Edits to a minibinder against Stomatobaculum UPF0102 protein HMPREF9623_00101

The binder covers a patch of strands and neighbouring loops on the UPF0102 protein HMPREF9623_00101 from Stomatobaculum, where hydrophobic side chains lie among charged ones. All structures and outcomes here are computed, not measured, and real binding may differ.

Target sequence: MRRQSTRDIGARYEEKAAAYLSAAGIEILARNFYCRGGEIDLIGSDGRYLIFFEVKYRSSKKDGLPFSAIGSVKRRRLFLAARQYLYRQHLPENTPVRFDAVGILGEELIWLRDAFRETRL

Starting binder, a helical protein of 89 residues: MKGYDMKAMLSKFSPAELEEMAEIVQRKLREVYPGASADAVLAALLIVLMVMQKHGLRTREDFIRMIDNPESPPGRELARRVREEVILQ

Each variant is made from, and compared with, the incumbent, meaning the best design so far. Edits always refer to binder residues.

1. Q: What comes of p.Met6Leu in helix 1 with p.Leu42Arg in helix 3? A: The pair is predicted to be tolerated, and the starting design remains the incumbent. Met6 only grazes the target, whereas Leu6 rests on target Ile110 and Leu112 and forms a backbone hydrogen bond with Trp111. Arg42 gives up the leucine's packing on target Gly103 and Leu112. The binder adopts a different pose, so this says little about arginine in the original arrangement.

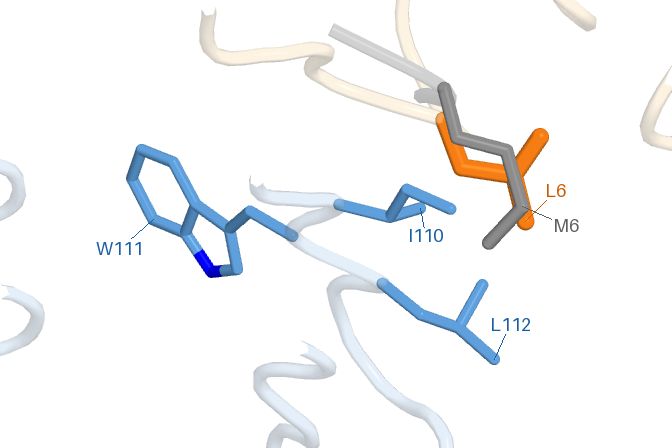
The p.Met6Leu edit, with the old binder laid onto the new pose: old side chain gray, new one orange, and target Ile110, Trp111 and Leu112 blue. These views use one predicted model apiece and draw its polar contacts as dashes; the text goes by what most predictions agree on, which may be fewer bonds.

2. Q: How do p.Tyr33Phe in a loop and p.Val41Ile in helix 3 fare? A: This variant is a better predicted binder and becomes the incumbent. Position 33 loses a faint contact with target Ala69, while Ile41, like valine, sits against target Leu112. Binder Gln26 gains a hydrogen bond to the backbone of target Asp114. The larger isoleucine may fit more snugly, but neither edit is tested alone.

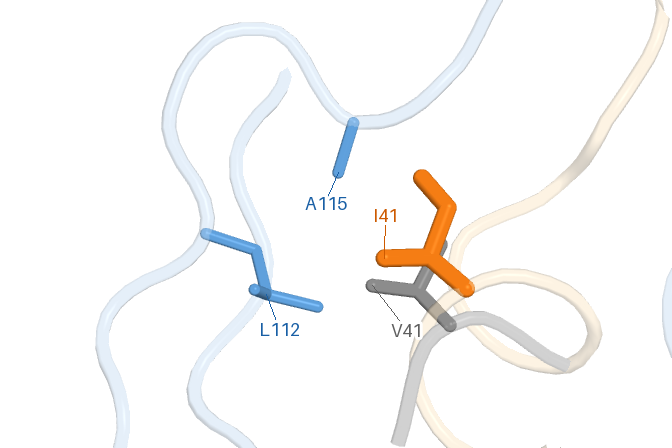
The p.Val41Ile edit beside target Leu112 and Ala115.

3. Q: What about p.Met6Phe with p.Glu19Gln in helix 2? A: The variant is far superior by the score, and both edits are carried forward. Phe6 reaches target Leu105, where methionine has no lasting contact. The incumbent's Glu19 only brushes the target, but Gln19 lies against target Trp111 and hydrogen-bonds to its backbone, plausibly because an amide can donate a hydrogen bond and a carboxylate cannot. Binder Ala22 also meets target Ile110, although the bond to target Asp114 from binder Gln26 lapses. The two edits' contributions cannot be separated.

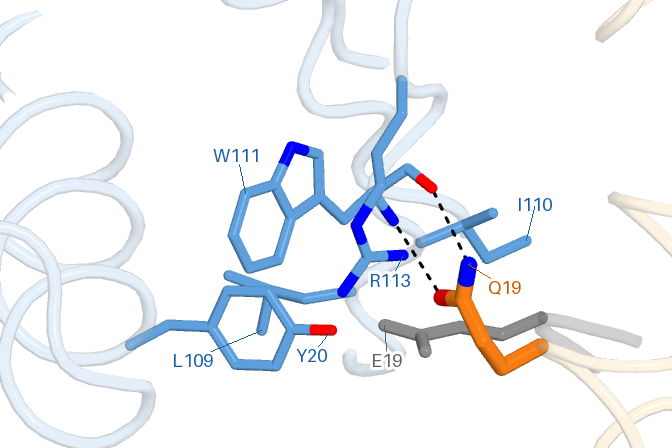
The p.Glu19Gln edit near target Tyr20, Trp111 and Arg113.

4. Q: What happens with p.Gln26Glu in helix 2 and p.Leu42Lys? A: Together they are predicted to be severely damaging, and the incumbent stays. Gln26 hydrogen-bonds to the backbone of target Arg113, and Leu42 nestles against target Lys56, Gly103 and Leu112. The variant cannot be placed reliably, so its contacts are unknown. Charge may suit these sites poorly in the incumbent's pose.

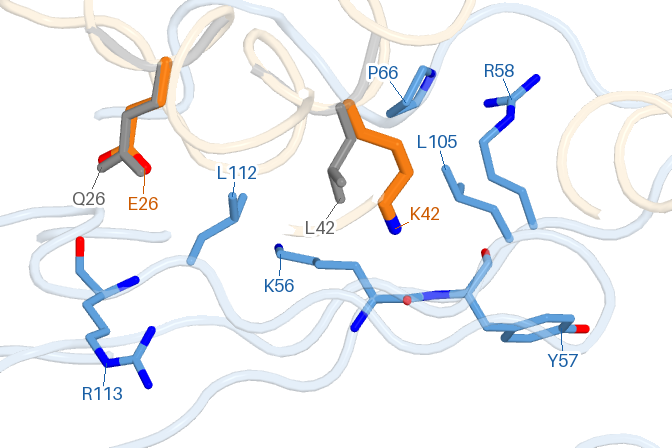
The p.Leu42Lys and p.Gln26Glu edits, laid onto the earlier design's pose, with target Lys56, Leu112 and Arg113.

5. Q: How does p.Gln26His do alongside p.Phe33Ala? A: The result is a poorer predicted binder and is set aside. His26 loses the bond to target Arg113, and Ala33 loses the phenylalanine's contact with target Ile70. Binder Arg30 also releases the backbone of target Asp114. A new hydrogen bond from the backbone of binder Gly35 to target Arg75 apparently does not compensate.

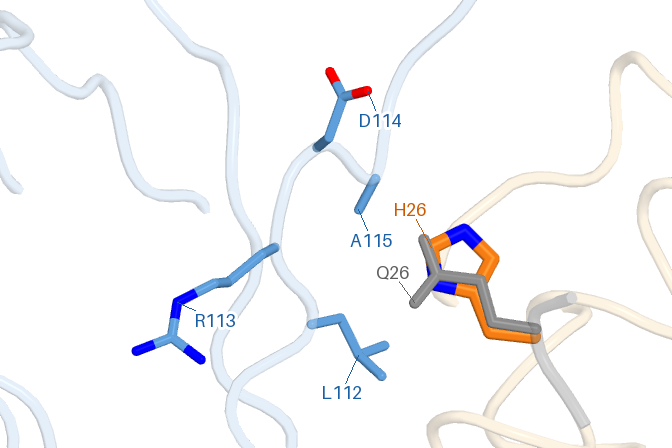
The p.Gln26His edit beside target Arg113, Asp114 and Ala115.

6. Q: What follows from p.Leu18Tyr in helix 2 and p.Ala43Ile in helix 3? A: This pair is inferior by the score and is not kept. Tyr18 retains the leucine's contact with target Glu108 and adds Ile110. Ile43 leans on target Phe67, where alanine only skims Leu65. Packing increases, so the contacts do not explain the decline.

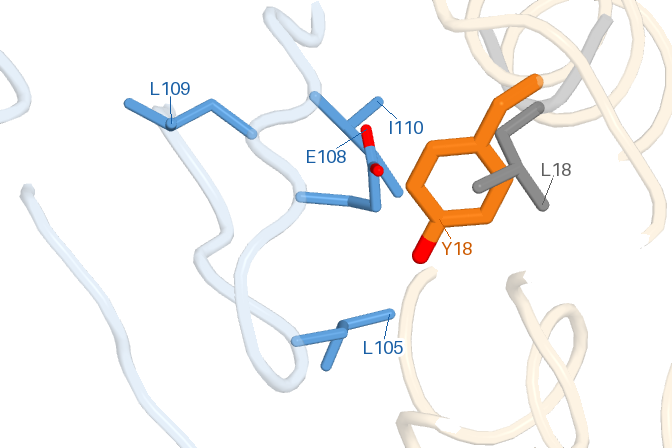
The p.Leu18Tyr edit with target Leu105, Glu108 and Ile110.

7. Q: What does p.Ser37Asp do in the loop before helix 3? A: It is predicted to be advantageous and joins the incumbent. Serine hardly reaches target Ala115, whereas aspartate forms a salt bridge with target Arg75 and rests against Phe116. Next door, binder Ala38 gains a backbone-to-backbone hydrogen bond with target Ala115. Pairing opposite charges probably helps seat the start of the helix.

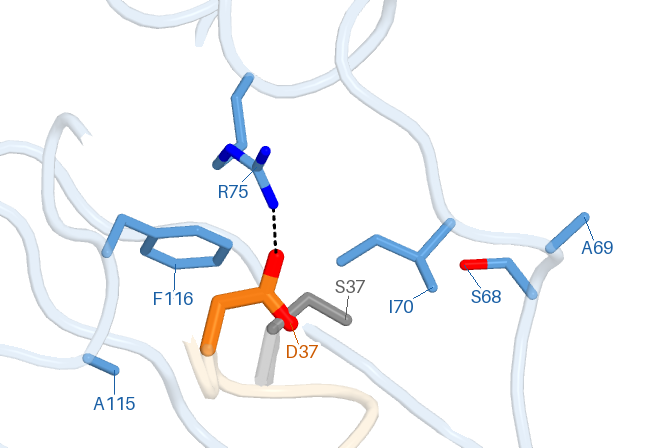
The p.Ser37Asp edit among target Arg75, Ala115 and Phe116.

8. Q: How do p.Phe6Tyr and, in helix 3, p.Leu45Tyr compare? A: They are level with the incumbent by the score, and neither is retained. Tyr6 loosens the phenylalanine's hold on target Arg58 and Leu105, while Tyr45 turns glancing contacts with target Leu105 and Ile110 into packing. The loss and gain may cancel.

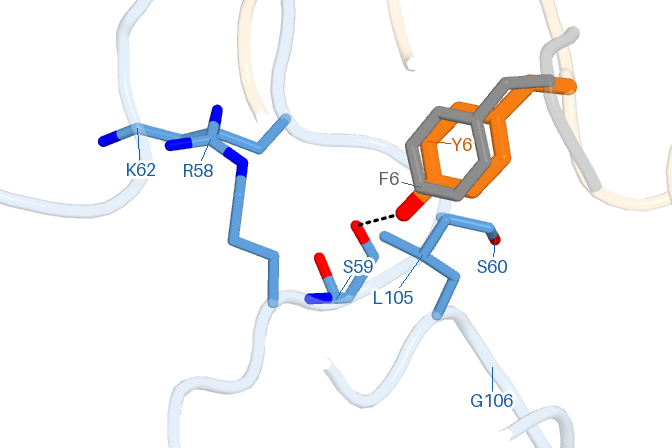
The p.Phe6Tyr edit near target Arg58, Ser60 and Leu105.

9. Q: What is the effect of p.Gly3Trp in helix 1? A: The edit is predicted to be tolerated, leaving the incumbent in place. Glycine has no stable partner, while tryptophan spreads over target Ser59, Ser60, Lys61 and Gly106. This largely polar patch may offer a big aromatic ring little reward.

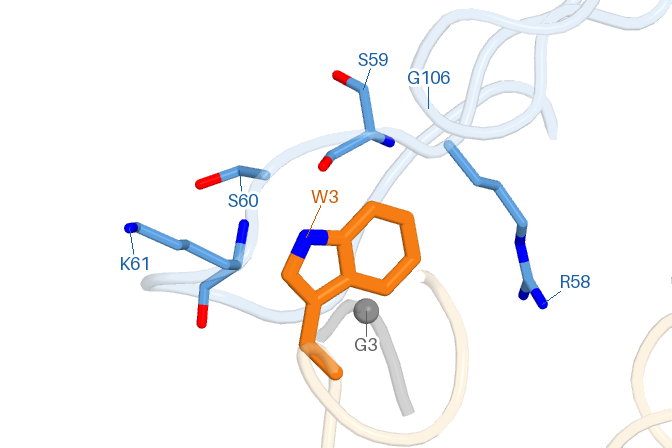
The p.Gly3Trp edit with target Ser59, Ser60, Lys61 and Gly106.

10. Q: And p.Gly35Tyr in a loop with p.Leu46Val in helix 3? A: The variant is a comparable predicted binder and is not adopted. Tyr35 settles on target Thr119, which glycine scarcely meets. The shorter Val46 withdraws from target Arg58 and Phe67 and only grazes Leu105, so one edit may mask the other.

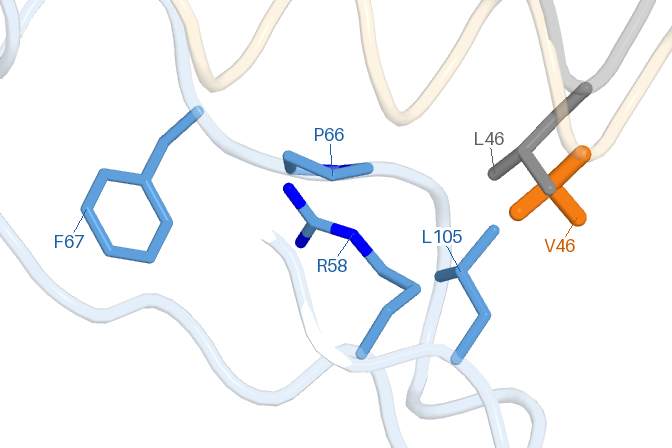
The p.Leu46Val edit beside target Arg58, Phe67 and Leu105.

11. Q: What do p.Ala22Tyr and p.Arg30Trp do in helix 2? A: They yield a far poorer predicted binder and are dropped. Ala22 sits against target Ile110, and Arg30 hydrogen-bonds to the backbone of target Asp114 and Ala115. No dependable pose emerges for the variant. Crowding at position 22 or loss of the arginine's bonds could be responsible.

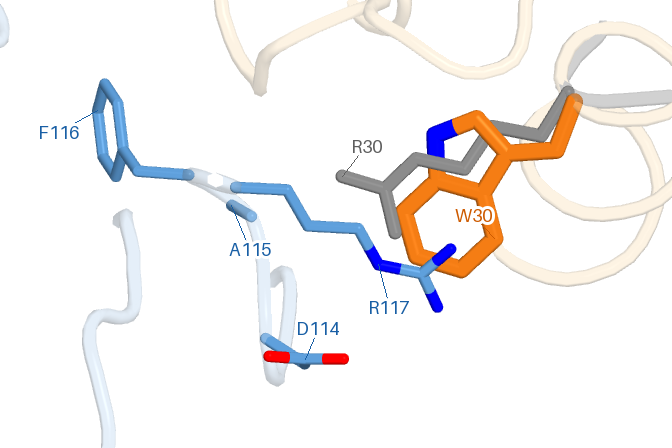
The p.Arg30Trp edit, laid onto the earlier design's pose, with target Asp114, Ala115 and Arg117.

12. Q: How does p.Gln26Val fare alone? A: It is predicted to be damaging, so glutamine stays. Valine's side chain cannot hydrogen-bond to the backbone of target Arg113 and merely brushes Leu112. Binder Ala43 picks up target Phe67, but this single edit suggests that the lost polar contact matters more.

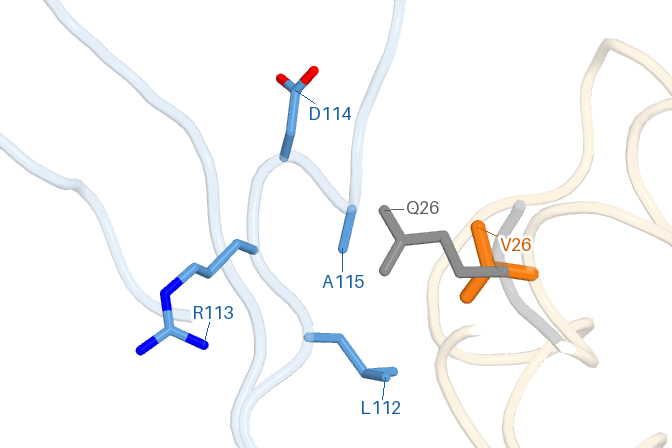
The p.Gln26Val edit next to target Leu112 and Arg113.

13. Q: What comes of p.Lys2Leu in helix 1? A: The score is about the same, and the incumbent stands. Leu2 finds target Gly64, where lysine has no persistent contact, but binder Phe6 slips off target Leu105. One contact seems to be traded for another.

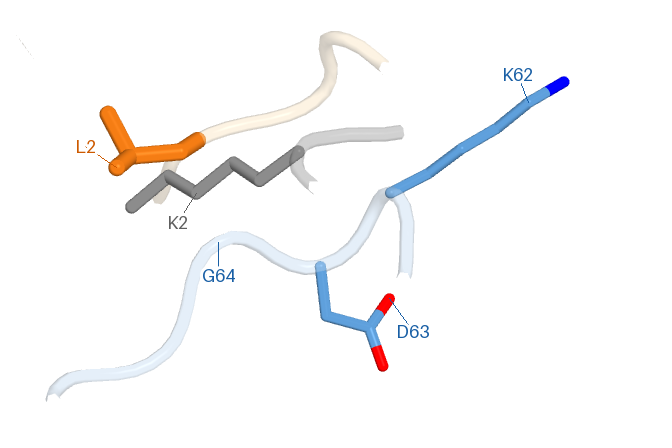
The p.Lys2Leu edit, with the old binder laid onto the new pose, near target Lys62, Asp63 and Gly64.

14. Q: What about p.Gln26Lys with p.Asp39Ala in helix 3? A: By the score this variant is inferior, and it is discarded. Lys26 preserves the backbone bond to target Arg113, while Ala39 exchanges a salt bridge with target Lys56 for contact with Ala69. Binder Ala22 leaves target Ile110, and binder Glu23 loses its salt bridge to target Arg113. The missing charge pairs are a plausible cause, though either edit could contribute.

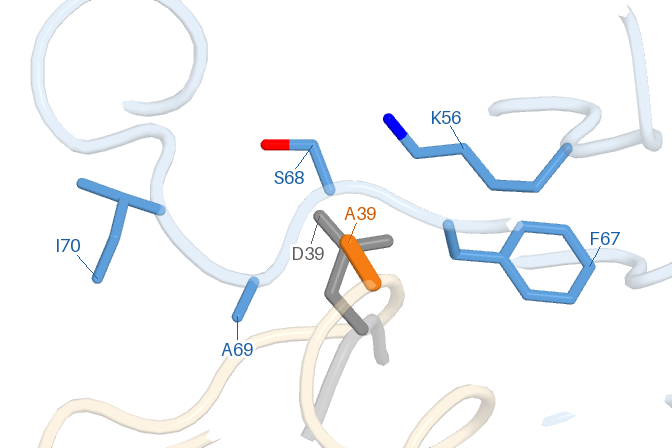
The p.Asp39Ala edit with target Lys56, Phe67 and Ala69.

15. Q: What happens with p.Gln19Ile? A: A much poorer predicted binder results, and Gln19 is kept. Isoleucine still lies against target Trp111, but its side chain cannot bond to the backbone there. Binder Leu18 and Ala22 lose target Glu108 and Ile110 respectively, although binder Leu45 now reaches the latter. The glutamine's hydrogen bond appears to hold this part of helix 2 against the strand.

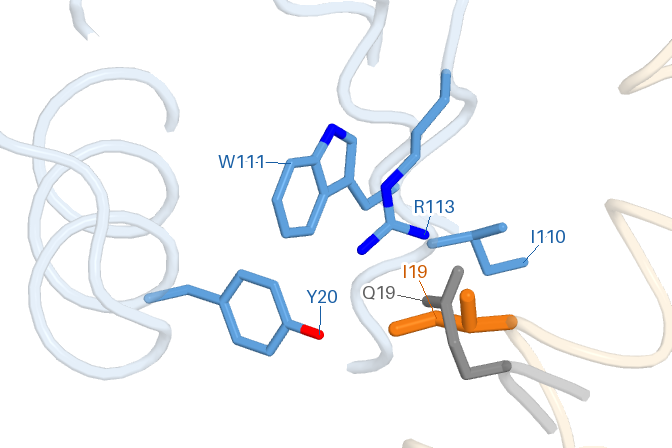
The p.Gln19Ile edit beside target Tyr20, Ile110 and Trp111.

16. Q: How do p.Pro15Asn and p.Gln26Trp, both in helix 2, fare? A: The pair is far inferior by the score, and the incumbent remains. Proline only skims target Glu108, whereas Asn15 hydrogen-bonds to it and to the backbone of target Leu109. Trp26 covers target Arg113 to Ala115 without the glutamine's hydrogen bond. Binder Arg30 loses its backbone bonds and binder Ala22 its packing, perhaps because the bulky ring displaces the helix, though the edits are not separated.

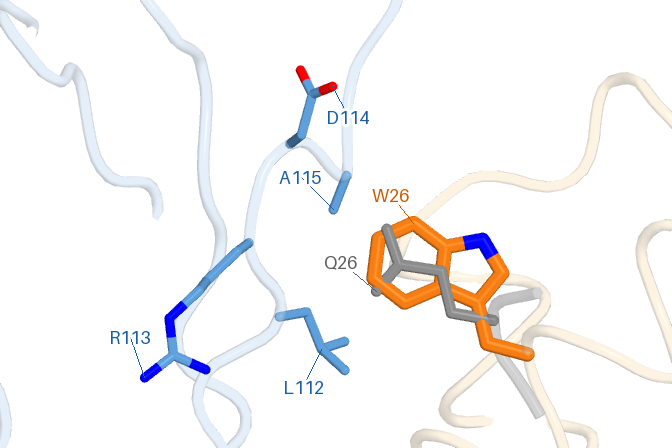
The p.Gln26Trp edit with target Arg113, Asp114 and Ala115.

The best design overall is variant 7, a far better predicted binder than the start. It carries p.Met6Phe, p.Glu19Gln, p.Tyr33Phe, p.Ser37Asp and p.Val41Ile.

Final sequence: MKGYDFKAMLSKFSPAELQEMAEIVQRKLREVFPGADADAILAALLIVLMVMQKHGLRTREDFIRMIDNPESPPGRELARRVREEVILQ

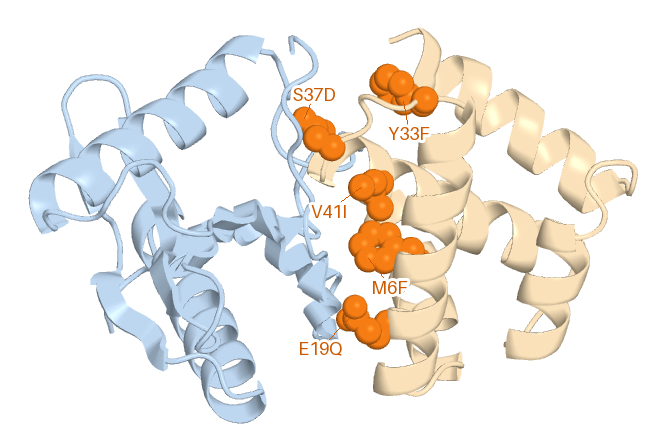
The whole final complex, with the target pale blue, the binder pale orange and side chains that differ from the start as orange spheres.

The predictions favor a binder that hydrogen-bonds to the target's backbone from Trp111 to Ala115, using long polar side chains such as binder Gln19, Gln26 and Arg30. They also favor acidic residues at binder positions 37 and, less certainly, 39, facing target Arg75 and Lys56. Hydrophobic packing completes the modelled interface: binder Phe6, Leu10, Ile41, Leu42 and Leu46 cover the patch around target Phe67, Leu105 and Leu112, while the small binder Ala22 fits against target Ile110.

The clearest thing to avoid is a hydrophobic replacement for either glutamine. Paired edits also caution against bulky rings at binder positions 22 and 30, and against positive charge at 42, which accompanies a changed or uncertain pose. Extra contacts from binder positions 2 and 3 bring no predicted gain.